Student: What surface does this minibinder cover on its target, the YgiT-type zinc finger protein from Bacillaceae?

Target: MILAPEKNDYRVKTTCSCGNTAKRREGNSEFFIGPRKIIIKNIPHFYCSYCDKEIFDSTLGTEDLLMYAFKNNMNEVDWNEKSLYI

Starting binder: PVRIKAILIKGKLFVELEDDGITYHFEKEPSSIIFYLIINGNLIKYNVFENEKKKTIEVEEEVAMNL

The predicted pose of the binder on its target:
């Protein structure tokens, strides 16, 4: 099952697993490849204030940007500039 | 394949990963943890979460990318 089958970029909210509404935002999020922490700045996601958690659409291509940062030994990378990198 | 051990203590998730004799340890604030490993030329995505009904920690694994 696809969590956000079509166009999460157009949605302003989604339902968190806790049953409450998670609102769309853009913000900095931490990701890990092994022991390496990489911050993706301004990544679109949904935030549930009740659970204090971030919900990511699996179709965003997040992994492409993470691998670019990893290969180039970067500790952070900006989502808004991903077309320049990949 | 990767073997994963995860323990939830006081709302914090502690994860130990073992792959071909190499062990990694992670700590993260709770509710869900997504992390990645590079194994044999593949980027593997792991999603670790608590199954409230069973009181167990469960791990979902998928190949996110072939490198």
């Amino acid at each position: 099952m696809i969590l956000a089958p079509e166009k999460n970029d157009y949605r302003v909210k989604t339902t968190c697993s806790c049953g409450n509404t998670a609102k769309r935002r853009e913000g900095n999020s931490e990701f890990f490849i092994g022991p390496r922490k990489i911050i993706i700045k301004n990544i679109p996601h949904f935030y549930c204030s009740y659970c204090d958690k971030e919900i990511f659409d699996s179709t965003l291509g997040t992994e492409d940007l993470l691998m670019y940062a990893f290969k180039n030994n970067m500790n952070e990378v900006d989502w808004n500039e991903k077309s320049l990198y990949i | 394949p990767v073997r994963i051990k995860a323990i939830l203590i006081k709302g914090k998730l502690f994860v130990e990963l073992e792959d071909d004799g190499i062990t990694y340890h992670f700590e993260k604030e709770p509710s869900s943890i997504i992390f990645y490993l590079i194994i044999n030329g593949n980027l593997i995505k792991y999603n670790v979460f608590e199954n409230e009904k069973k009181k167990t920690i469960e791990v979902e694994e998928e190949v996110a990318m072939n490198l």

Tutor: It lies along the target's strand at Phe32 and Ile33, the loop at Gly34 and Pro35, and a helix bearing Glu63, Asp64, Leu66, Met67 and Phe70. All structures and binding effects here are computed, not measured. Each mutation is made on the working design, the best so far.

Student: Judge Tyr36→Glu: does predicted binding drop?

Tutor: Yes, sharply. Tyr36 pairs its backbone with target Phe32 and Gly34, rests against Ile33, Glu63 and Leu66, and hydrogen-bonds to Glu63. The variant has no reliable pose. Glutamate probably sacrifices the ring's packing and brings a repelling charge near Glu63.

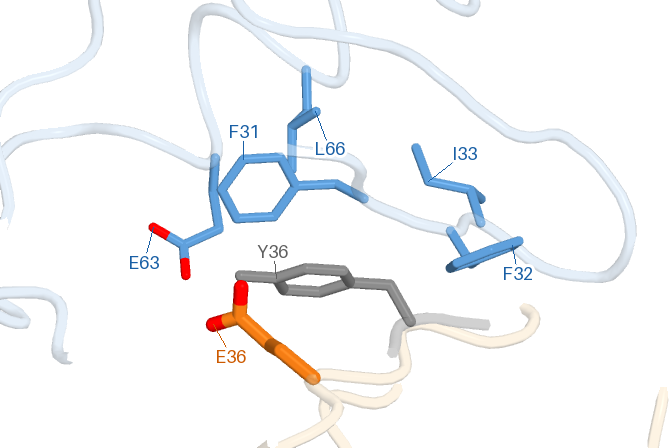
Tyr36→Glu near target Ile33, Glu63 and Leu66, with the old side chain gray, the new orange and target residues blue. Here and below, any dashes link polar atoms that lie close in one sampled model; only those that persist from model to model count as bonds in the text.

Student: Is the Phe26→Trp/Leu43→Ile design expected to bind less well?

Tutor: Yes, much weaker binding is predicted. Phe26 lies against target Phe32 and Gly34, and Leu43 against target Glu63 and Met67. The variant cannot be placed confidently. Either the larger ring or the altered branching might fit poorly.

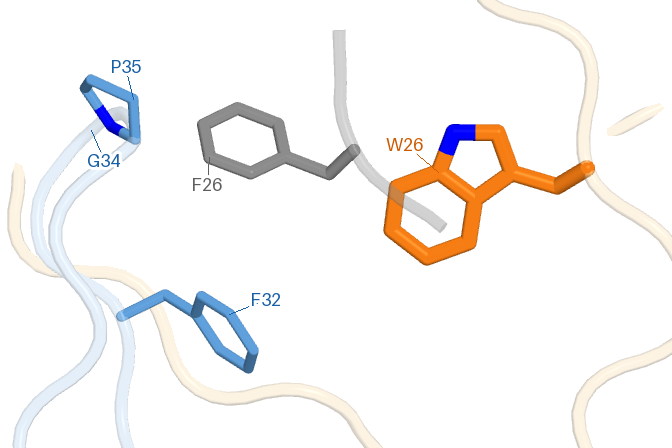
Phe26→Trp overlaid on the earlier pose, near target Phe32, Gly34 and Pro35.

Student: Evaluate Met65→Glu against the working design.

Tutor: It probably underperforms. Methionine lies across target Glu63, Asp64 and Met67, whereas glutamate loses that packing and puts a like charge beside Asp64. A new backbone hydrogen bond between binder Ser31 and target Asp52 apparently cannot compensate.

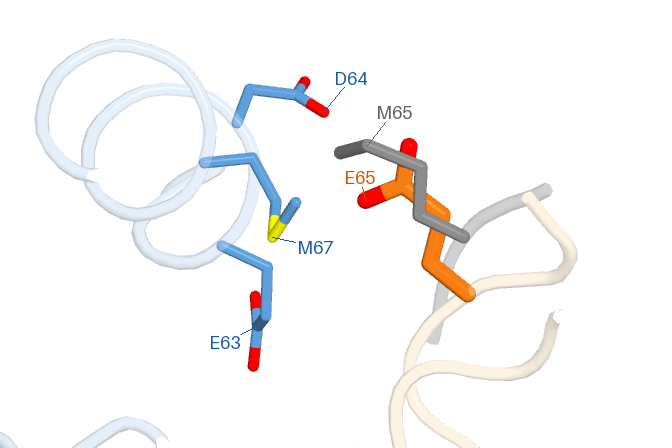
Met65→Glu beside target Glu63, Asp64 and Met67.

Student: Is Ala64→Val a gain-of-affinity mutation?

Tutor: No, predicted affinity is about unchanged, so alanine stays. Both side chains touch target Glu63, and the extra bulk seems to add little. Binder Phe26 loses contact with target Gly34.

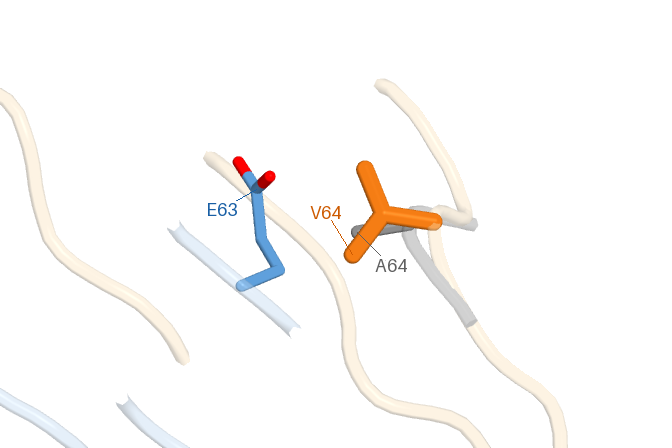
Ala64→Val beside target Glu63.

Student: Judge Tyr24→Ile: does binding fall?

Tutor: Yes, it is predicted to fall steeply, with no dependable pose. Tyr24 rests on target Pro35. Aromatic rings stack well against proline, and branched isoleucine probably cannot replace that flat face.

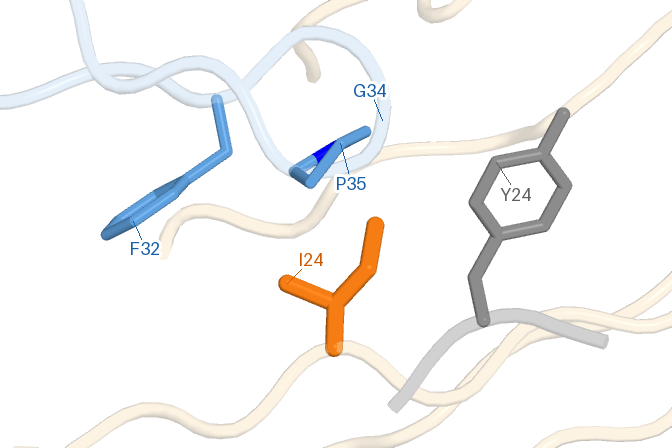
Tyr24→Ile overlaid on the earlier pose, near target Phe32, Gly34 and Pro35.

Student: Would one expect Phe35→Leu/Leu37→Pro to bind less well?

Tutor: Yes, far weaker binding is expected, and the pose is uncertain. The original residues only graze target Phe32 and Gly34, respectively, but flank binder Tyr36. Proline could distort that strand, though its effect cannot be separated from losing the ring.

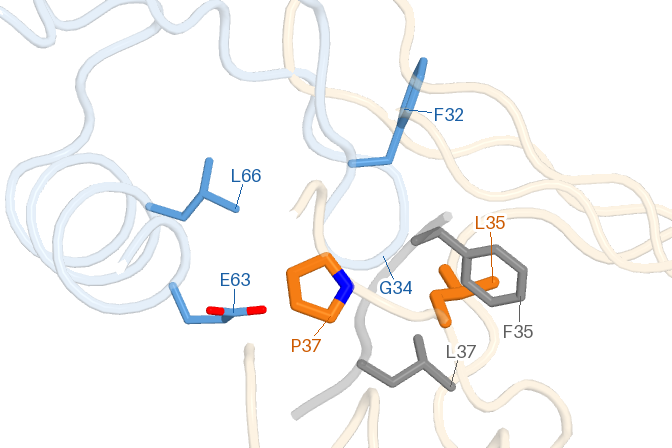
Phe35→Leu/Leu37→Pro overlaid on the earlier pose, near target Phe32 and Gly34.

Student: How does Phe26→Pro compare with the working design?

Tutor: It probably underperforms badly, and no convincing complex emerges. Proline removes the ring that meets target Phe32 and Gly34 and, lacking a backbone amide hydrogen, may disrupt the binder's sheet.

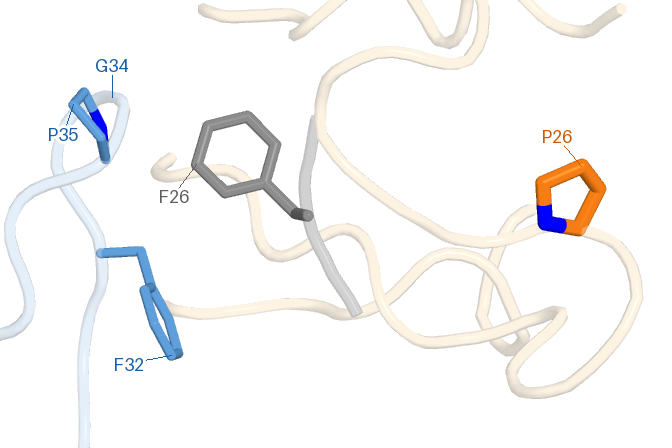
Phe26→Pro overlaid on the earlier pose, near target Phe32, Gly34 and Pro35.

Student: Does Ser32→Gln gain affinity?

Tutor: Yes, predicted affinity improves, and this becomes the working design. Serine has no lasting target contact. Glutamine reaches target Lys53 and Glu54 and hydrogen-bonds to the Glu54 backbone. Binder Lys28 also meets target Glu30, while binder Ile34 touches target Phe31 and pairs backbones with Phe32. These gains apparently outweigh losing binder Ile38's contacts with target Ile33 and Phe70, and binder Lys45's salt bridge to target Glu63.

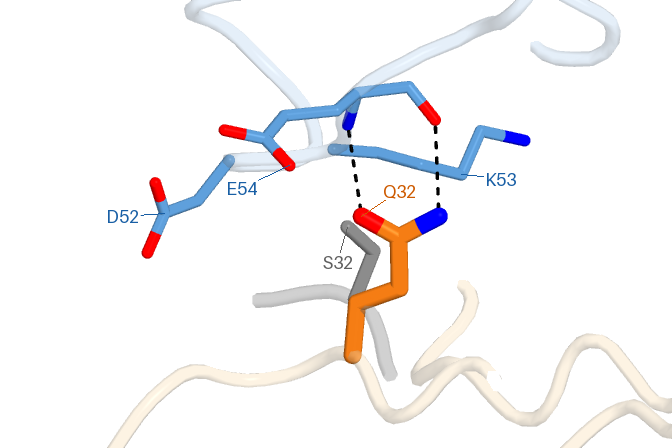
Ser32→Gln beside target Asp52, Lys53 and Glu54.

Student: Judge Phe26→Tyr/Glu52→Lys: does binding drop?

Tutor: No, it climbs in the predictions, and both mutations carry forward. Tyr26 keeps the contact with target Phe32, adds Gly34 and hydrogen-bonds to that glycine's backbone. Lys52 touches target Tyr50 as well as Cys51, which glutamate already meets. Either mutation could be responsible.

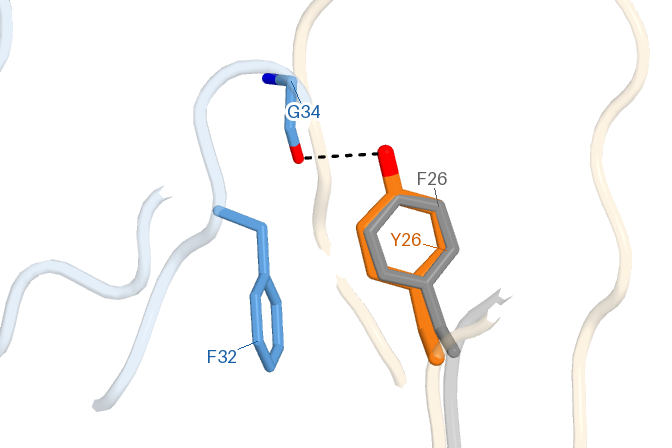
Phe26→Tyr beside target Phe32 and Gly34.

Student: Is weaker binding expected with Lys45→Asn?

Tutor: Yes, far weaker binding is predicted, with no trustworthy pose. Lys45 now only brushes target Phe56 and Glu63, so contacts explain little. Its charge may still help near that acidic helix.

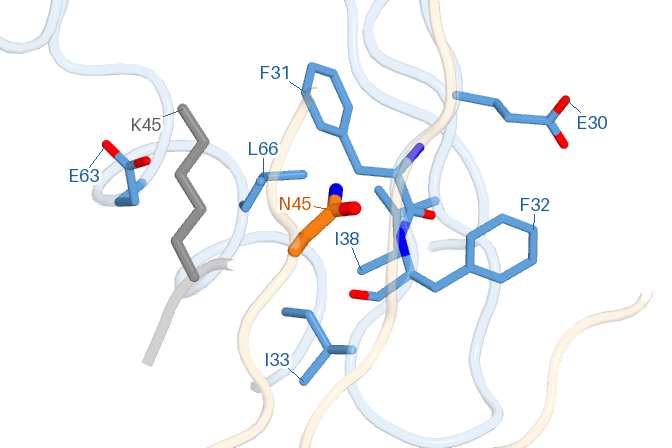
Lys45→Asn overlaid on the earlier pose, with target Phe31, Ile33 and Glu63.

Student: Evaluate the effect of Lys53→Trp.

Tutor: It probably falls far short of the working design. The binder's lysine skims target Cys18 and Tyr50, and the variant has no clear placement. A bulky ring may not suit this loop, but such faint contacts leave the cause open.

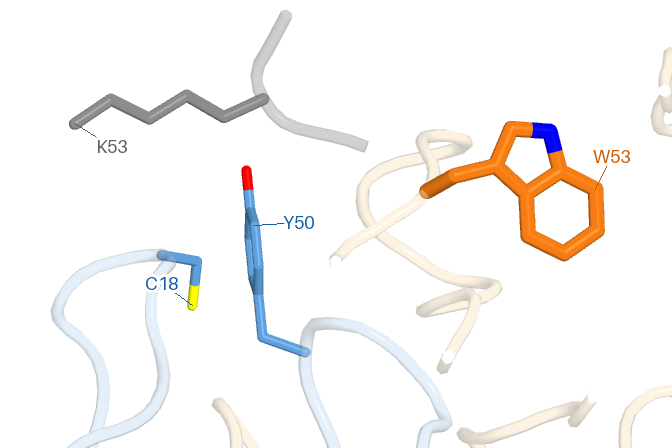
Lys53→Trp overlaid on the earlier pose, near target Cys18 and Tyr50.

Student: Is Tyr26→Leu a gain-of-affinity mutation?

Tutor: No, computed affinity holds about level, so tyrosine stays. Leucine keeps the contact with target Phe32 but loses the packing and hydrogen bond at Gly34. This suggests that hydrophobic contact with Phe32 is the position's main job.

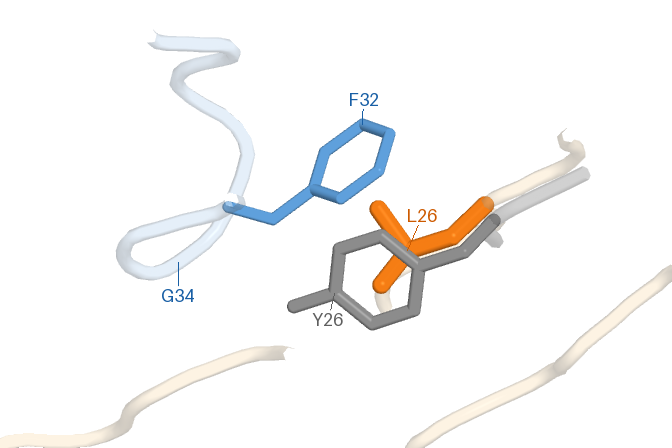
Tyr26→Leu beside target Phe32 and Gly34.

Student: Judge Tyr36→Met: does binding weaken?

Tutor: Yes, predicted binding weakens greatly, without a settled pose. Tyr36 now touches target Phe31 alongside its earlier partners. Methionine is hydrophobic, but probably replaces neither the broad ring nor the hydrogen bond to target Glu63.

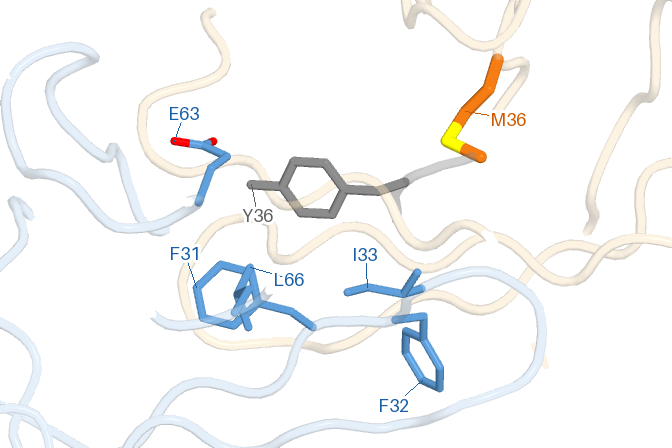
Tyr36→Met overlaid on the earlier pose, among target Phe31, Ile33, Glu63 and Leu66.

Student: Would one expect Tyr36→Leu to bind less well?

Tutor: Yes, much poorer binding is expected, and the pose is again unreliable. Leucine is shorter and has no hydroxyl for target Glu63. Hydrophobicity alone seems insufficient here.

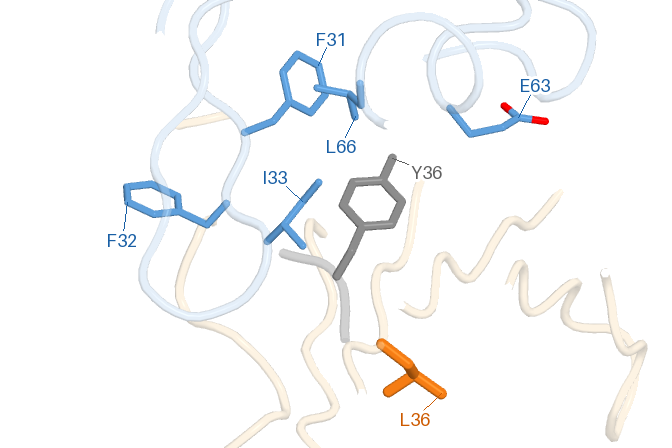
Tyr36→Leu among target Phe31, Ile33, Glu63 and Leu66.

Student: How does Ser31→Met fare against the working design?

Tutor: It probably does far worse. Ser31 makes only glancing contact with target Cys51, and the variant cannot be positioned with confidence. The loop may need a small or polar residue, though the contacts do not establish that.

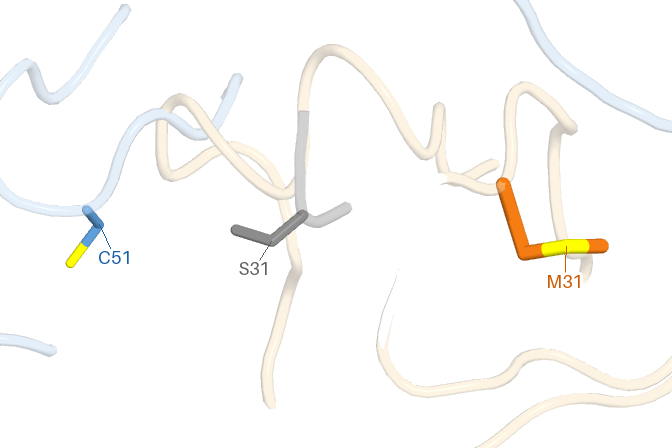
Ser31→Met overlaid on the earlier pose, near target Cys51.

Student: Does Leu37→Tyr raise affinity?

Tutor: No, it greatly reduces predicted affinity and leaves the pose in doubt. Leu37 scarcely meets target Gly34, which hardly explains the loss. A larger ring might disturb the binder's own packing beside Tyr36.

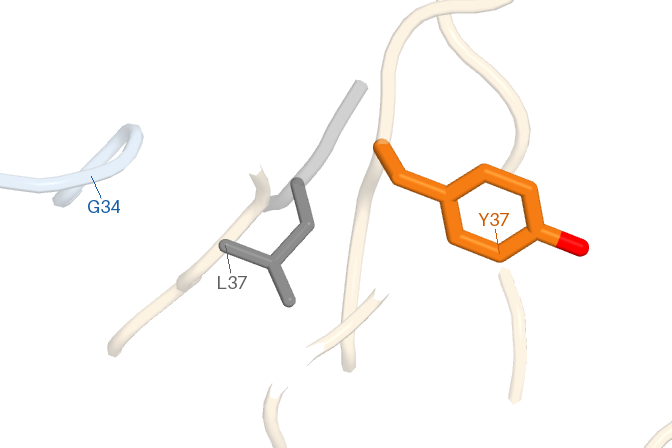
Leu37→Tyr beside target Gly34.

Student: Judge Ile34→Val/Phe49→Gly: does binding drop?

Tutor: Yes, modelled binding drops sharply. Ile34 touches target Phe31 and Phe56 and pairs backbones with Phe32, while Phe49 leans on target Lys53. Neither replacement holds a steady contact, and the pose shifts. Binder Tyr26 leaves target Gly34, binder Lys28 leaves target Glu30, and binder Gln32 loses its hydrogen bond to target Glu54. New contacts from binder Ile38 and Leu43 to target Ile33, and from that Ile38 to target Phe70, apparently cannot compensate. Neither mutation can be blamed alone.

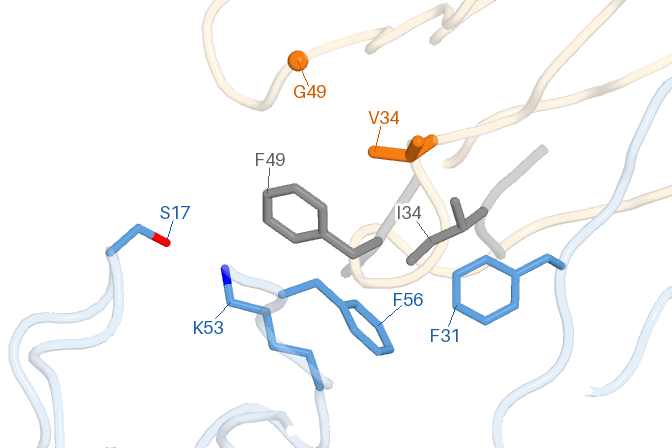
Ile34→Val/Phe49→Gly near target Phe31, Lys53 and Phe56.

Student: Is the Leu17→Ala design expected to bind less well?

Tutor: No, far better binding is predicted, and this becomes the working design. Neither residue, on the binder's second strand, steadily touches the target, so contacts do not explain the gain. Perhaps the smaller side chain lets the binder's sheet settle differently.

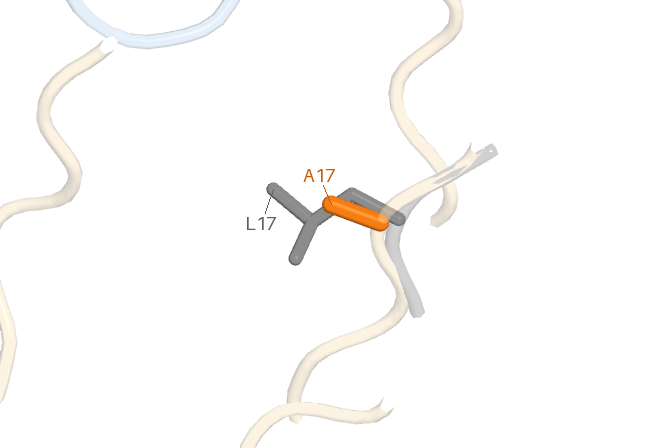
Leu17→Ala, with no target residue close enough to draw.

Student: Evaluate Asn42→Tyr against the working design.

Tutor: It probably matches it, so asparagine stays. Neither side chain, on the binder's fifth strand, keeps contact with the target, which fits a neutral result.

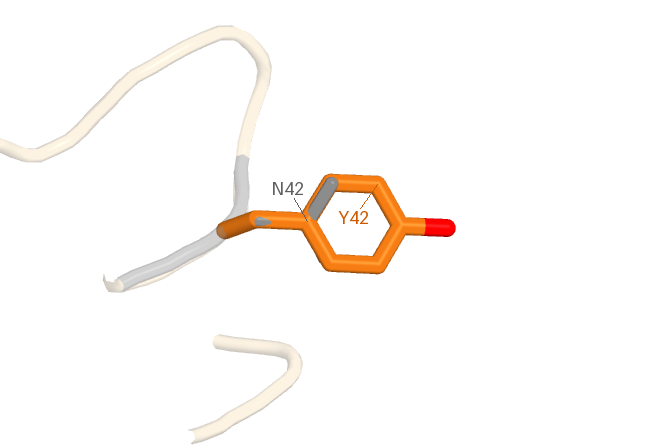
Asn42→Tyr, with no target residue close enough to draw.

Student: Which design is best overall?

Tutor: The one carrying Leu17→Ala/Phe26→Tyr/Ser32→Gln/Glu52→Lys. It is predicted to bind far better than the start, with a confidently modelled interface.

Its sequence: PVRIKAILIKGKLFVEAEDDGITYHYEKEPSQIIFYLIINGNLIKYNVFENKKKKTIEVEEEVAMNL

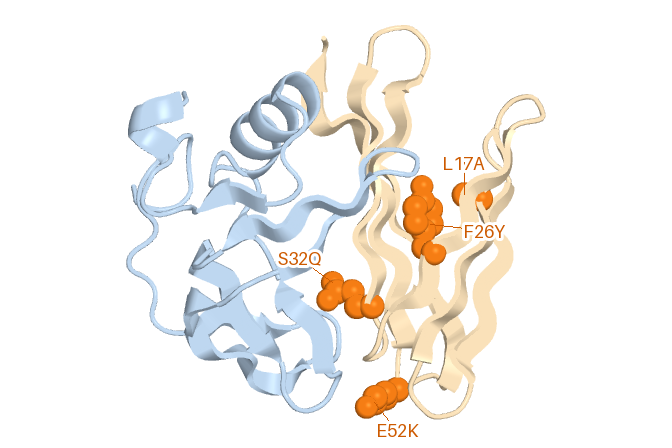
The whole final complex, with the target pale blue, the binder pale orange and side chains differing from the start as orange spheres.

Student: What does this target want from a binder?

Tutor: The predictions favor a binder strand whose Ile34 and Tyr36 pair with the target backbone at Phe32 and Gly34. Position 36 prefers tyrosine, which combines broad packing with a hydrogen bond to target Glu63. They also favor a ring at binder position 24 against target Pro35, tyrosine or leucine at 26 against target Phe32, and glutamine at 32 reaching the backbone of target Glu54. Hydrophobic binder residues Leu43 and Met65 cover the helix around target Met67, while away from the interface, alanine is favored over leucine at binder position 17.

They argue against acidic side chains at binder positions 36 and 65, proline in the contacting strands, and trimming Ile34 and Phe49 together. Light contact does not make a position free to change: the predictions favor keeping the binder's Ser31, Leu37, Lys45 and Lys53.